# Reviewing a nanobody against a Comamonas helix-turn-helix protein

The nanobody covers a largely helical surface of its target, a helix-turn-helix protein from Comamonas. Alanines, an isoleucine, a valine and a phenylalanine form a nonpolar stretch there, beside a loop bearing leucines and an aspartate, and a more polar helix.

Target sequence: MIETPFQKHSDTSRSAAEAIADVAHTFKAKVLDAIQKAGVHGMTDEECARQLLLDPNTQRPRRVKLVEEKLVVDSGQRRKTLGGRNAIVWVSAQFKGNA

Starting nanobody: EVQLVESGGGLVQAGDSLRLSCTASGRTLSGYPVAWFRQAPGKEREFVSVIIIAFGNTDYADSVRGRFSISADSAKNTVYLQMNSLKPEDTAVYYCAVVDLVYYDYSDDDVLDYHWGQGTQVTVSS

Predicted starting complex, target first:
Amino acid sequence: MIETPFQKHSDTSRSAAEAIADVAHTFKAKVLDAIQKAGVHGMTDEECARQLLLDPNTQRPRRVKLVEEKLVVDSGQRRKTLGGRNAIVWVSAQFKGNA
Amino acid sequence: EVQLVESGGGLVQAGDSLRLSCTASGRTLSGYPVAWFRQAPGKEREFVSVIIIAFGNTDYADSVRGRFSISADSAKNTVYLQMNSLKPEDTAVYYCAVVDLVYYDYSDDDVLDYHWGQGTQVTVSS
Repeated sequence: MIETPFQKHSDTSRSAAEAIADVAHTFKAKVLDAIQKAGVHGMTDEECARQLLLDPNTQRPRRVKLVEEKLVVDSGQRRKTLGGRNAIVWVSAQFKGNA
Repeated sequence: EVQLVESGGGLVQAGDSLRLSCTASGRTLSGYPVAWFRQAPGKEREFVSVIIIAFGNTDYADSVRGRFSISADSAKNTVYLQMNSLKPEDTAVYYCAVVDLVYYDYSDDDVLDYHWGQGTQVTVSS
């Protein structure tokens, strides 16, 4: 059996990347849950971030990923942000009509 | 721009406790992962603990699980690391960091964007 070189074993059982990946999945799951609970009325990104107490830079990329995964879709509705801009109203894919 | 200031480090004996603080300005911590890392002399910086203040989720490196506890006071924009049953092996510079997830897309090759504090020295004598 050949002995390994210096530093072959990490003394930690988790890397920073693993710990952050687990935490990042929590953000995505919370965003999905909030949008699902909003039903047919849906949520804008601003409404979702405010409800979850998230920074927009944390909330929005989670919603982008959920759209890529086809779990969240554009409802076709728009709602105004507090700043007066129209924002997409997002809904869970289950609330968009079946074709 | 976020600024992070760690405090509470010092020289203690094995078995003692210390509480580190990390106070932020320029950014509200509640919507980000906030982590503690440490770097012992001659070693790579290693993960210690992480918290999501908004949800109360925490995690720990196995080497500190059960001995260390991470917490926060969102009104003070501050994260704490309570370190109990300290060992000489815990001797390190302890850093807090804010993790910006704006570009994190859940791929295996994602680059994490850390914003680091200056660090606080913890020395545990036997």

All structures and binding outcomes here come from computation, and none from measurement. Numbering is sequential along each chain and follows no antibody convention. Each candidate is built on and compared with the working design, the best so far. Substitutions are always in the binder, and target residues are labelled as such.

## Tyr32→Leu + Phe55→Ile + Leu101→Ala

This candidate is predicted to bind far less strongly than the starting design. Originally, Tyr32 in CDR1 hydrogen-bonds to target Asp55, while Phe55 in CDR2 and Leu101 in CDR3 both lie against target Phe27. The smaller side chains may leave these surfaces uncovered, but the candidate has no reliable placement to confirm it.

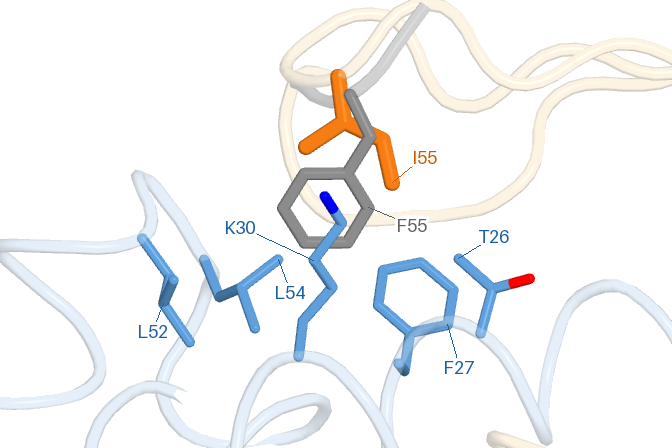
Phe55→Ile overlaid on the earlier pose near target Phe27 and Lys30, with the old side chain gray, the new one orange and target residues blue. Throughout, dashed lines are the polar contacts of just the one model drawn; a bond that most other predictions lack is treated as absent in the text.

## Pro33→Ser + Asp105→Ser

This pair seems to hurt predicted binding badly. Pro33 in CDR1 rests on target Val23 and Phe27, and Asp105 in CDR3 bonds through its backbone to target Lys65. No dependable pose emerges. Since serine could keep a backbone bond, the lost nonpolar ring is the likelier cause.

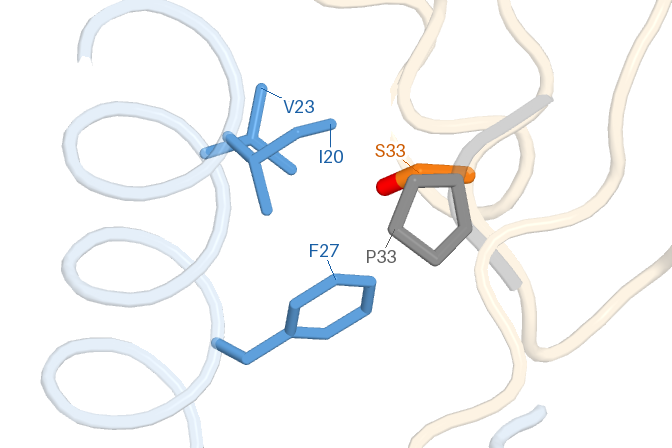
Pro33→Ser overlaid on the earlier pose, beside target Val23 and Phe27.

## Val99→Thr + Leu101→Ile

I expect these CDR3 substitutions to weaken binding greatly. Val99 meets target Ile20, and Leu101 meets target Phe27. Threonine brings a hydroxyl to a nonpolar contact, and isoleucine branches closer to the backbone. Either could spoil the fit, though the new geometry is uncertain.

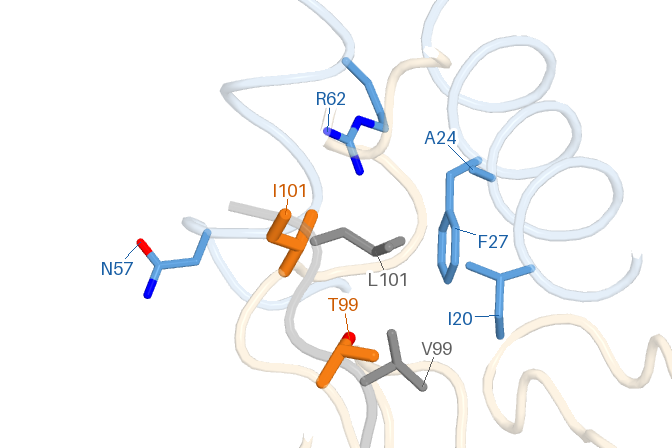
Val99→Thr and Leu101→Ile overlaid on the earlier pose, near target Ile20 and Phe27.

## Ile52→Phe + Phe55→Thr + Tyr114→Trp

Modelled binding is far weaker than the working design's. In CDR2, Ile52 and Phe55 share target Thr26 and Phe27, while Tyr114 in CDR3 only grazes the target. Moving the aromatic bulk to position 52 may crowd one spot and empty another, but the candidate cannot be placed with confidence.

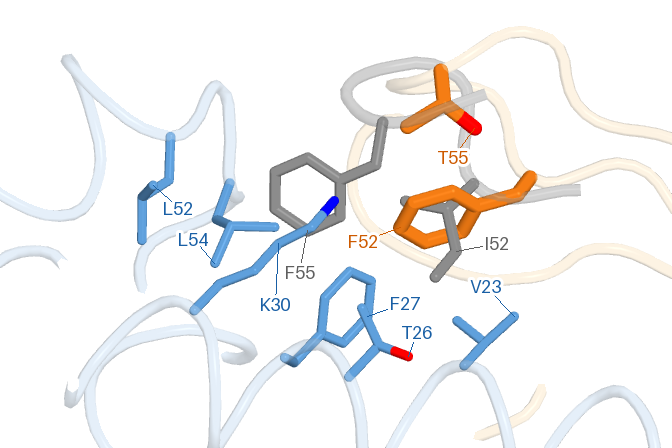
Ile52→Phe and Phe55→Thr with target Val23, Thr26, Phe27 and Lys30.

## Asn57→Gly + Asp105→Phe

These changes appear very damaging to predicted binding. The binder's Asn57, in CDR2, only brushes target Thr26, and Asp105 reaches target Lys65 through its backbone. Those modest contacts do not explain the loss, and there is no trustworthy new pose.

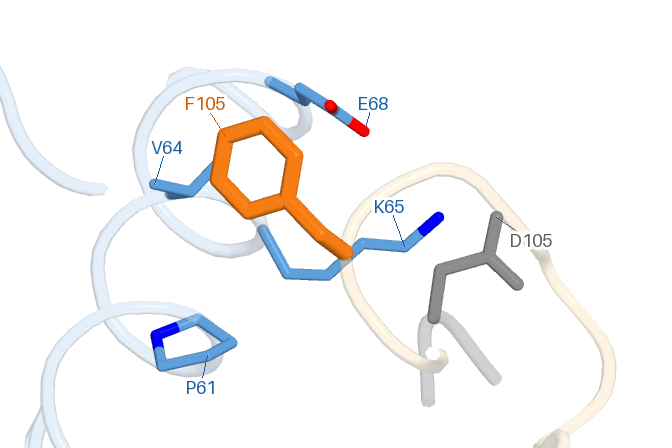
Asp105→Phe overlaid on the earlier pose, near target Pro61, Val64 and Lys65.

## Gly31→Leu + Ile52→Ala + Val102→Ala

I expect this combination to strengthen binding greatly. Gly31 in CDR1 offers only a backbone hydrogen bond to target Thr58. Leucine instead lies along target Leu53, Leu54 and Asp55, bonding backbone to backbone with the last. Ala52 keeps target Phe27 but gives up target Val23 and Thr26, and Ala102 in CDR3 draws back from target Asn57.

Covering the loop's nonpolar surface plausibly drives the gain, although the two smaller side chains may also help the binder settle. All three substitutions enter the working design.

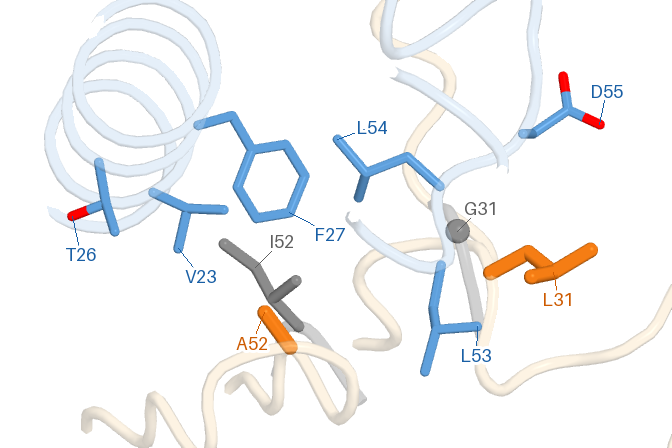
Gly31→Leu and Ile52→Ala with target Phe27, Leu53, Leu54 and Asp55.

## Tyr104→Asn + Tyr106→Val

The candidate is computed to bind far less strongly than the new working design. Both CDR3 tyrosines sit on target Ala24. Tyr106 also hydrogen-bonds to that residue's backbone and lies against target Lys28 and Lys65. Neither replacement holds a lasting contact and the binder shifts, suggesting that the rings help anchor it.

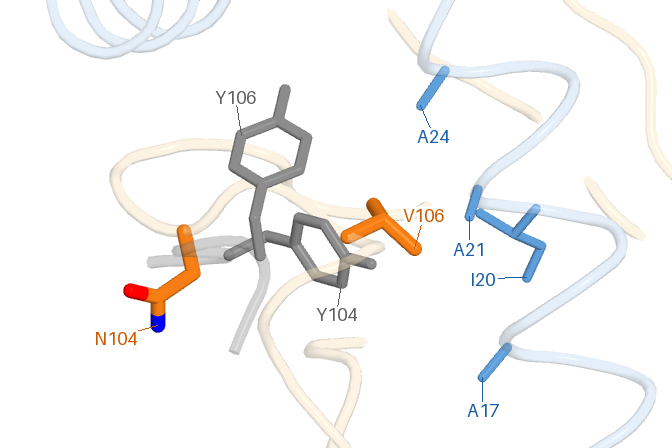
Tyr104→Asn and Tyr106→Val near target Ala21 and Ala24, with the old binder overlaid on the new pose.

## Leu101→Met + Tyr106→Phe + Asp109→Gly

This CDR3 set seems to hurt modelled binding severely, and it yields no reliable pose. Methionine alters the shape facing target Phe27, and phenylalanine lacks the hydroxyl available for bonding to target Ala24 and Arg62. Asp109 has no stable contact to lose, but glycine could loosen the loop. Any of these may contribute.

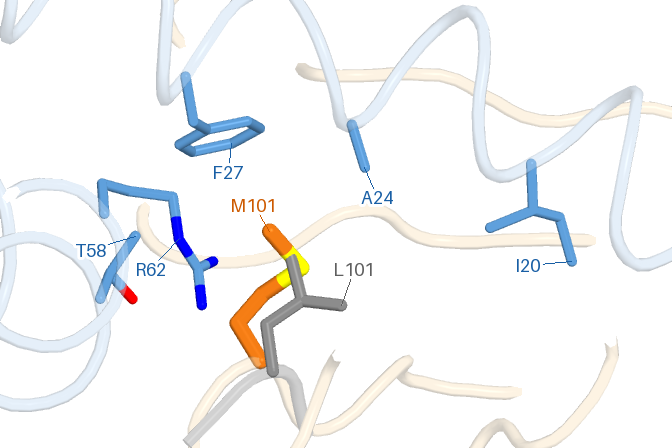
Leu101→Met with target Ala24, Phe27 and Arg62.

## Asp105→Asn + Leu112→Ile

My expectation is that this CDR3 pair strengthens binding. Position 105 trades its backbone bond to target Lys65 for a hydrogen bond to target Glu68, an acid that probably prefers a neutral amide as its neighbour. Ile112 keeps target Ile20 while releasing target Ala17. Elsewhere, Val50 gains target Val23 and Ala54 gains target Leu53. The credit cannot be divided, and both substitutions are carried forward.

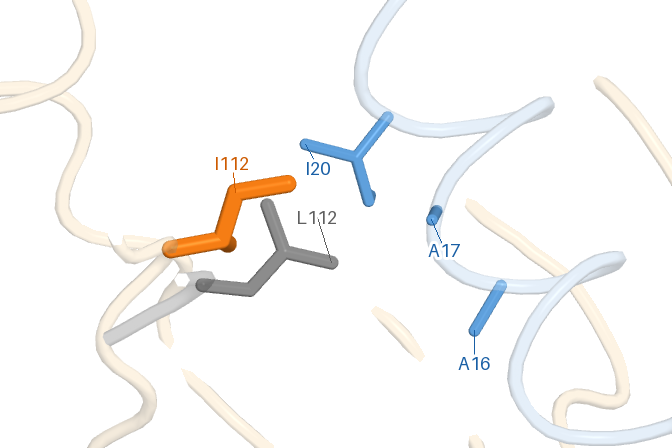
Leu112→Ile with target Ala16, Ala17 and Ile20.

## Phe55→Val + Asp110→Tyr

Predicted binding falls far below that of the working design. Phe55 spans target Phe27, Lys30, Leu52 and Leu54, whereas Asp110 in CDR3 has no persistent partner. Valine is probably too short to bridge helix and loop, although no credible pose is available to check.

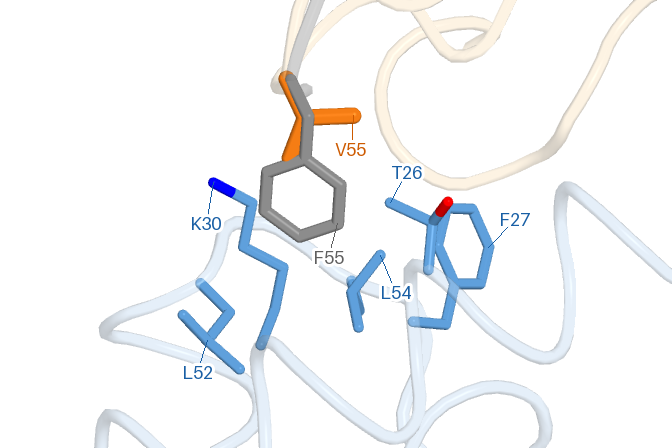
Phe55→Val overlaid on the earlier pose, among target Phe27, Lys30, Leu52 and Leu54.

## Ser30→Ala + Val50→Met + Asn105→Tyr

This set looks about neutral for predicted binding and is not kept. Position 30 in CDR1 still skims target Leu53. Met50 in CDR2 adds target Ala19 to valine's contacts, and Tyr105 exchanges the bond to target Glu68 for packing on target Pro61 and Val64. Leu101 and Tyr106 lose some packing, so gains and losses may cancel.

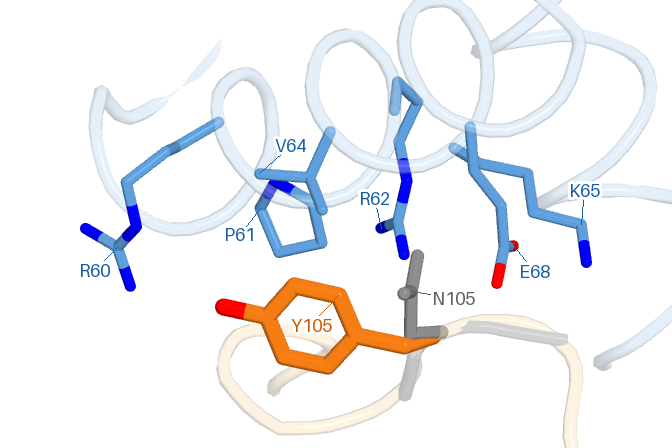
Asn105→Tyr with target Pro61, Val64 and Glu68.

## Ser30→Ile + Asp59→Trp

I expect these substitutions to strengthen binding. Asp59 in CDR2 sits near the like charge of target Asp22, whereas tryptophan spreads over target Asp22, Val23 and Thr26. Ile30 still only brushes target Leu53, so replacing repulsion with packing at 59 is the likelier explanation. Both join the working design, even though the hydrogen bonds from Asn105 to target Glu68 and from Tyr106 to target Arg62 disappear.

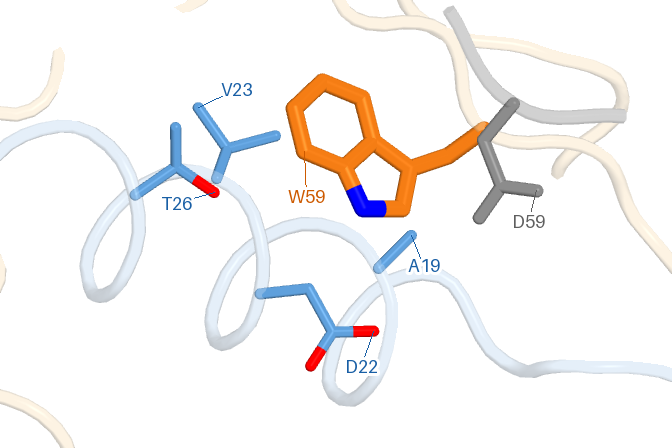
Asp59→Trp with target Asp22, Val23 and Thr26.

## Leu31→Tyr + Pro33→Leu

This CDR1 candidate is modelled as binding far less strongly than the working design. Tyr31 preserves leucine's contacts with the target loop, but Leu33 loses target Phe27, and Val50 loses target Val23. That points toward the proline, whose compact ring may both fit the helix and shape CDR1.

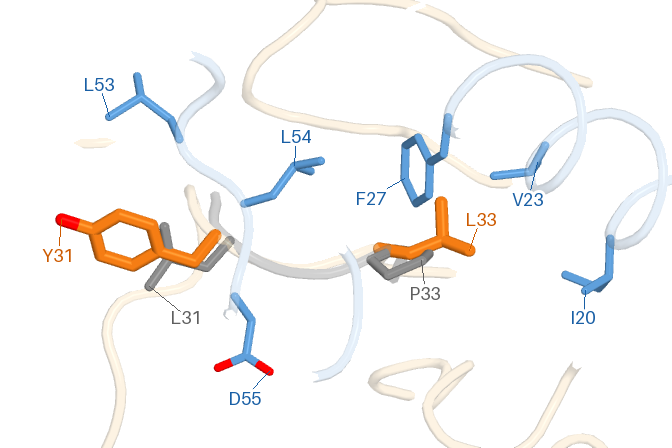
Leu31→Tyr and Pro33→Leu with target Val23, Phe27 and Leu53 to Asp55.

## Leu31→Gly + Trp59→Asp

Restoring these two starting residues seems to hurt predicted binding. Glycine makes backbone bonds to target Asp55 and Thr58 but cannot cover the loop's leucines, and aspartate again faces target Asp22. The result supports the value of Leu31 and Trp59 together without isolating either.

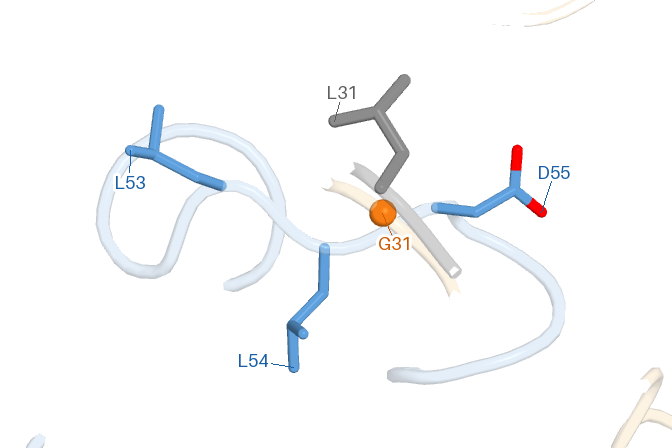
Leu31→Gly with target Leu53, Leu54 and Asp55.

## Tyr104→Gln + Tyr114→Val

I expect this CDR3 pair to weaken binding sharply. Gln104 touches target Ile20 but loses tyrosine's packing on target Ala21 and Ala24 and its backbone bond to target Arg62. Val114 forfeits an already faint contact. The unchanged Tyr106 also lets go of target Ala24, so Tyr104 may help position it.

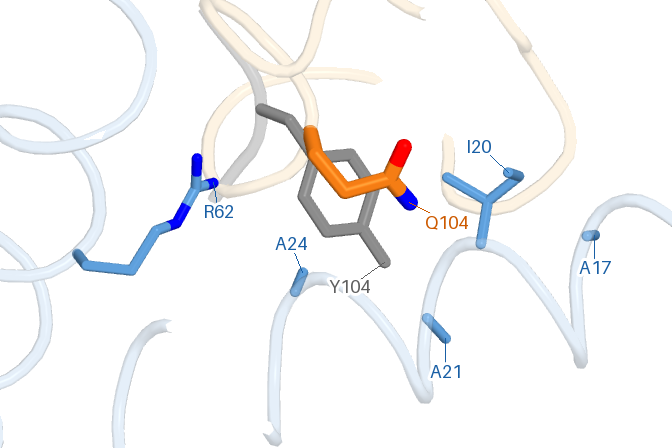
Tyr104→Gln with target Ile20, Ala21, Ala24 and Arg62.

## Leu31→Glu + Tyr32→His + Phe55→Leu

The candidate is predicted to bind less strongly than the working design. Glu31 leaves target Leu53 and brings a negative charge near target Asp55, while His32 loses tyrosine's hydrogen bond to that aspartate. Leu55 holds target Phe27 and Lys30 but misses target Leu52 and Leu54. Each change appears to loosen the hold around the target loop.

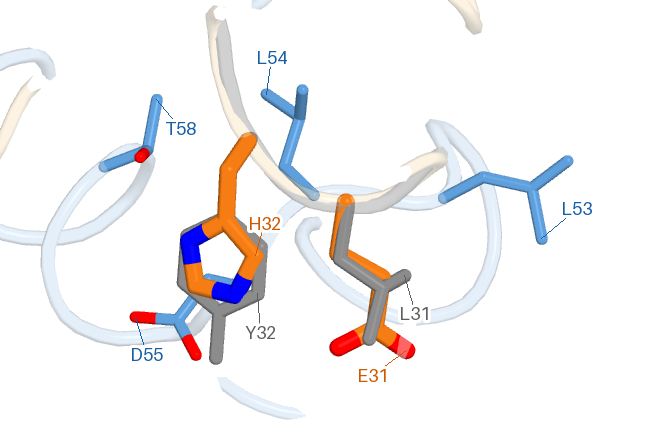
Leu31→Glu and Tyr32→His with target Leu53, Leu54 and Asp55.

## Leu101→Tyr + Asp113→Tyr + Tyr114→Leu

These CDR3 changes look very harmful to computed binding. Tyr101 meets target Thr58, abandoning target Phe27 and the backbone bond to target Arg62. Position 113 still has no steady partner, and Leu114 reaches target Phe6 in a shifted pose. A ring at 101 may not fit where leucine does.

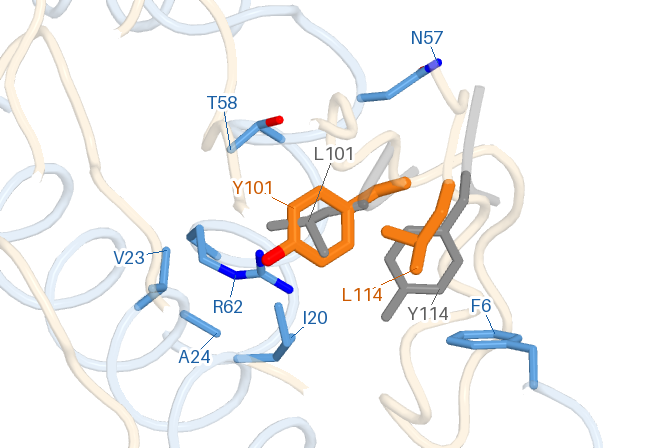
Leu101→Tyr and Tyr114→Leu with target Phe6, Ile20, Thr58 and Arg62.

## Leu31→Asp + Phe55→Ile + Tyr104→Phe

My expectation is much weaker binding. Asp31 loses target Leu53 and Leu54, and Ile55 loses target Leu52 and Leu54 while picking up target Thr26. Phe104 retains tyrosine's contacts, so the uncovered leucines are a more plausible cause than the missing hydroxyl.

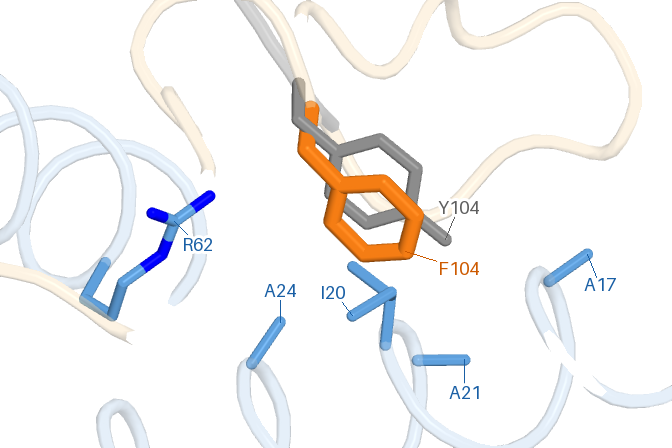
Tyr104→Phe with target Ala21, Ala24 and Arg62.

## Phe55→Tyr + Ala102→Thr + Ile112→Ala

This candidate is predicted to bind about as strongly as the working design, which stays unchanged. Tyr55 keeps phenylalanine's contacts and adds a hydrogen bond to the backbone of target Leu52. Thr102 settles against target Asn57, and Ala112 still meets target Ile20. Trp59 loses target Thr26, perhaps offsetting the additions.

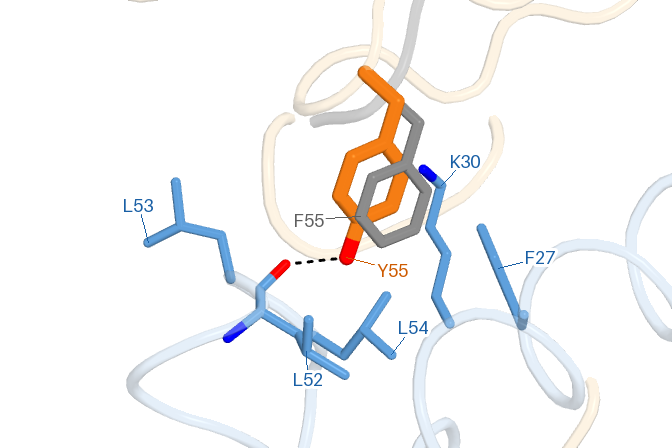
Phe55→Tyr with target Phe27, Lys30, Leu52 and Leu54.

## The final design and what the target wants

The best design carries Ser30→Ile + Gly31→Leu + Ile52→Ala + Asp59→Trp + Val102→Ala + Asp105→Asn + Leu112→Ile. Its interface is modelled with confidence, and its predicted binding is far better than the starting nanobody's.

Final sequence: EVQLVESGGGLVQAGDSLRLSCTASGRTLILYPVAWFRQAPGKEREFVSVIAIAFGNTWYADSVRGRFSISADSAKNTVYLQMNSLKPEDTAVYYCAVVDLAYYNYSDDDVIDYHWGQGTQVTVSS

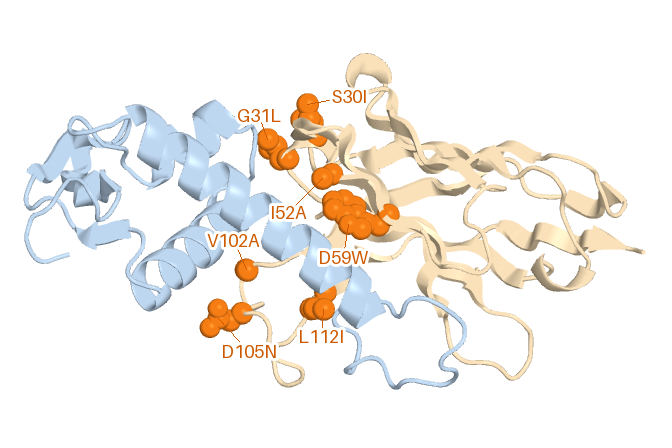
The final complex, with the target pale blue, the binder pale orange and side chains that differ from the start as orange spheres.

The predictions favor broad nonpolar coverage from target Ala16 to Phe27 and onward to target Leu52, Leu53 and Leu54. Because every candidate combines substitutions, preferences at single positions remain inferences.

Around the target loop, they favor leucine at 31, a tyrosine at 32 bonding to target Asp55, and phenylalanine or tyrosine at 55. Over target Val23 and Phe27, they favor Pro33, a small residue at 52, Trp59 and Leu101. Tyr104 and Tyr106 supply rings over target Ala24, while Val99 and Ile112 cover target Ile20, and framework Phe37 and Phe47 cover target Ala16. Positions 30, 50, 102 and 112 appear more tolerant. At 105, asparagine and tyrosine both look acceptable, although serine and phenylalanine occur in much poorer candidates.

The predictions argue against acids at 31 or 59, where they face target aspartates, and against nonaromatic residues at 55, 104 or 106. They also discourage replacing Pro33 or Leu101: every candidate that does so has far weaker predicted binding, even when the replacement looks conservative.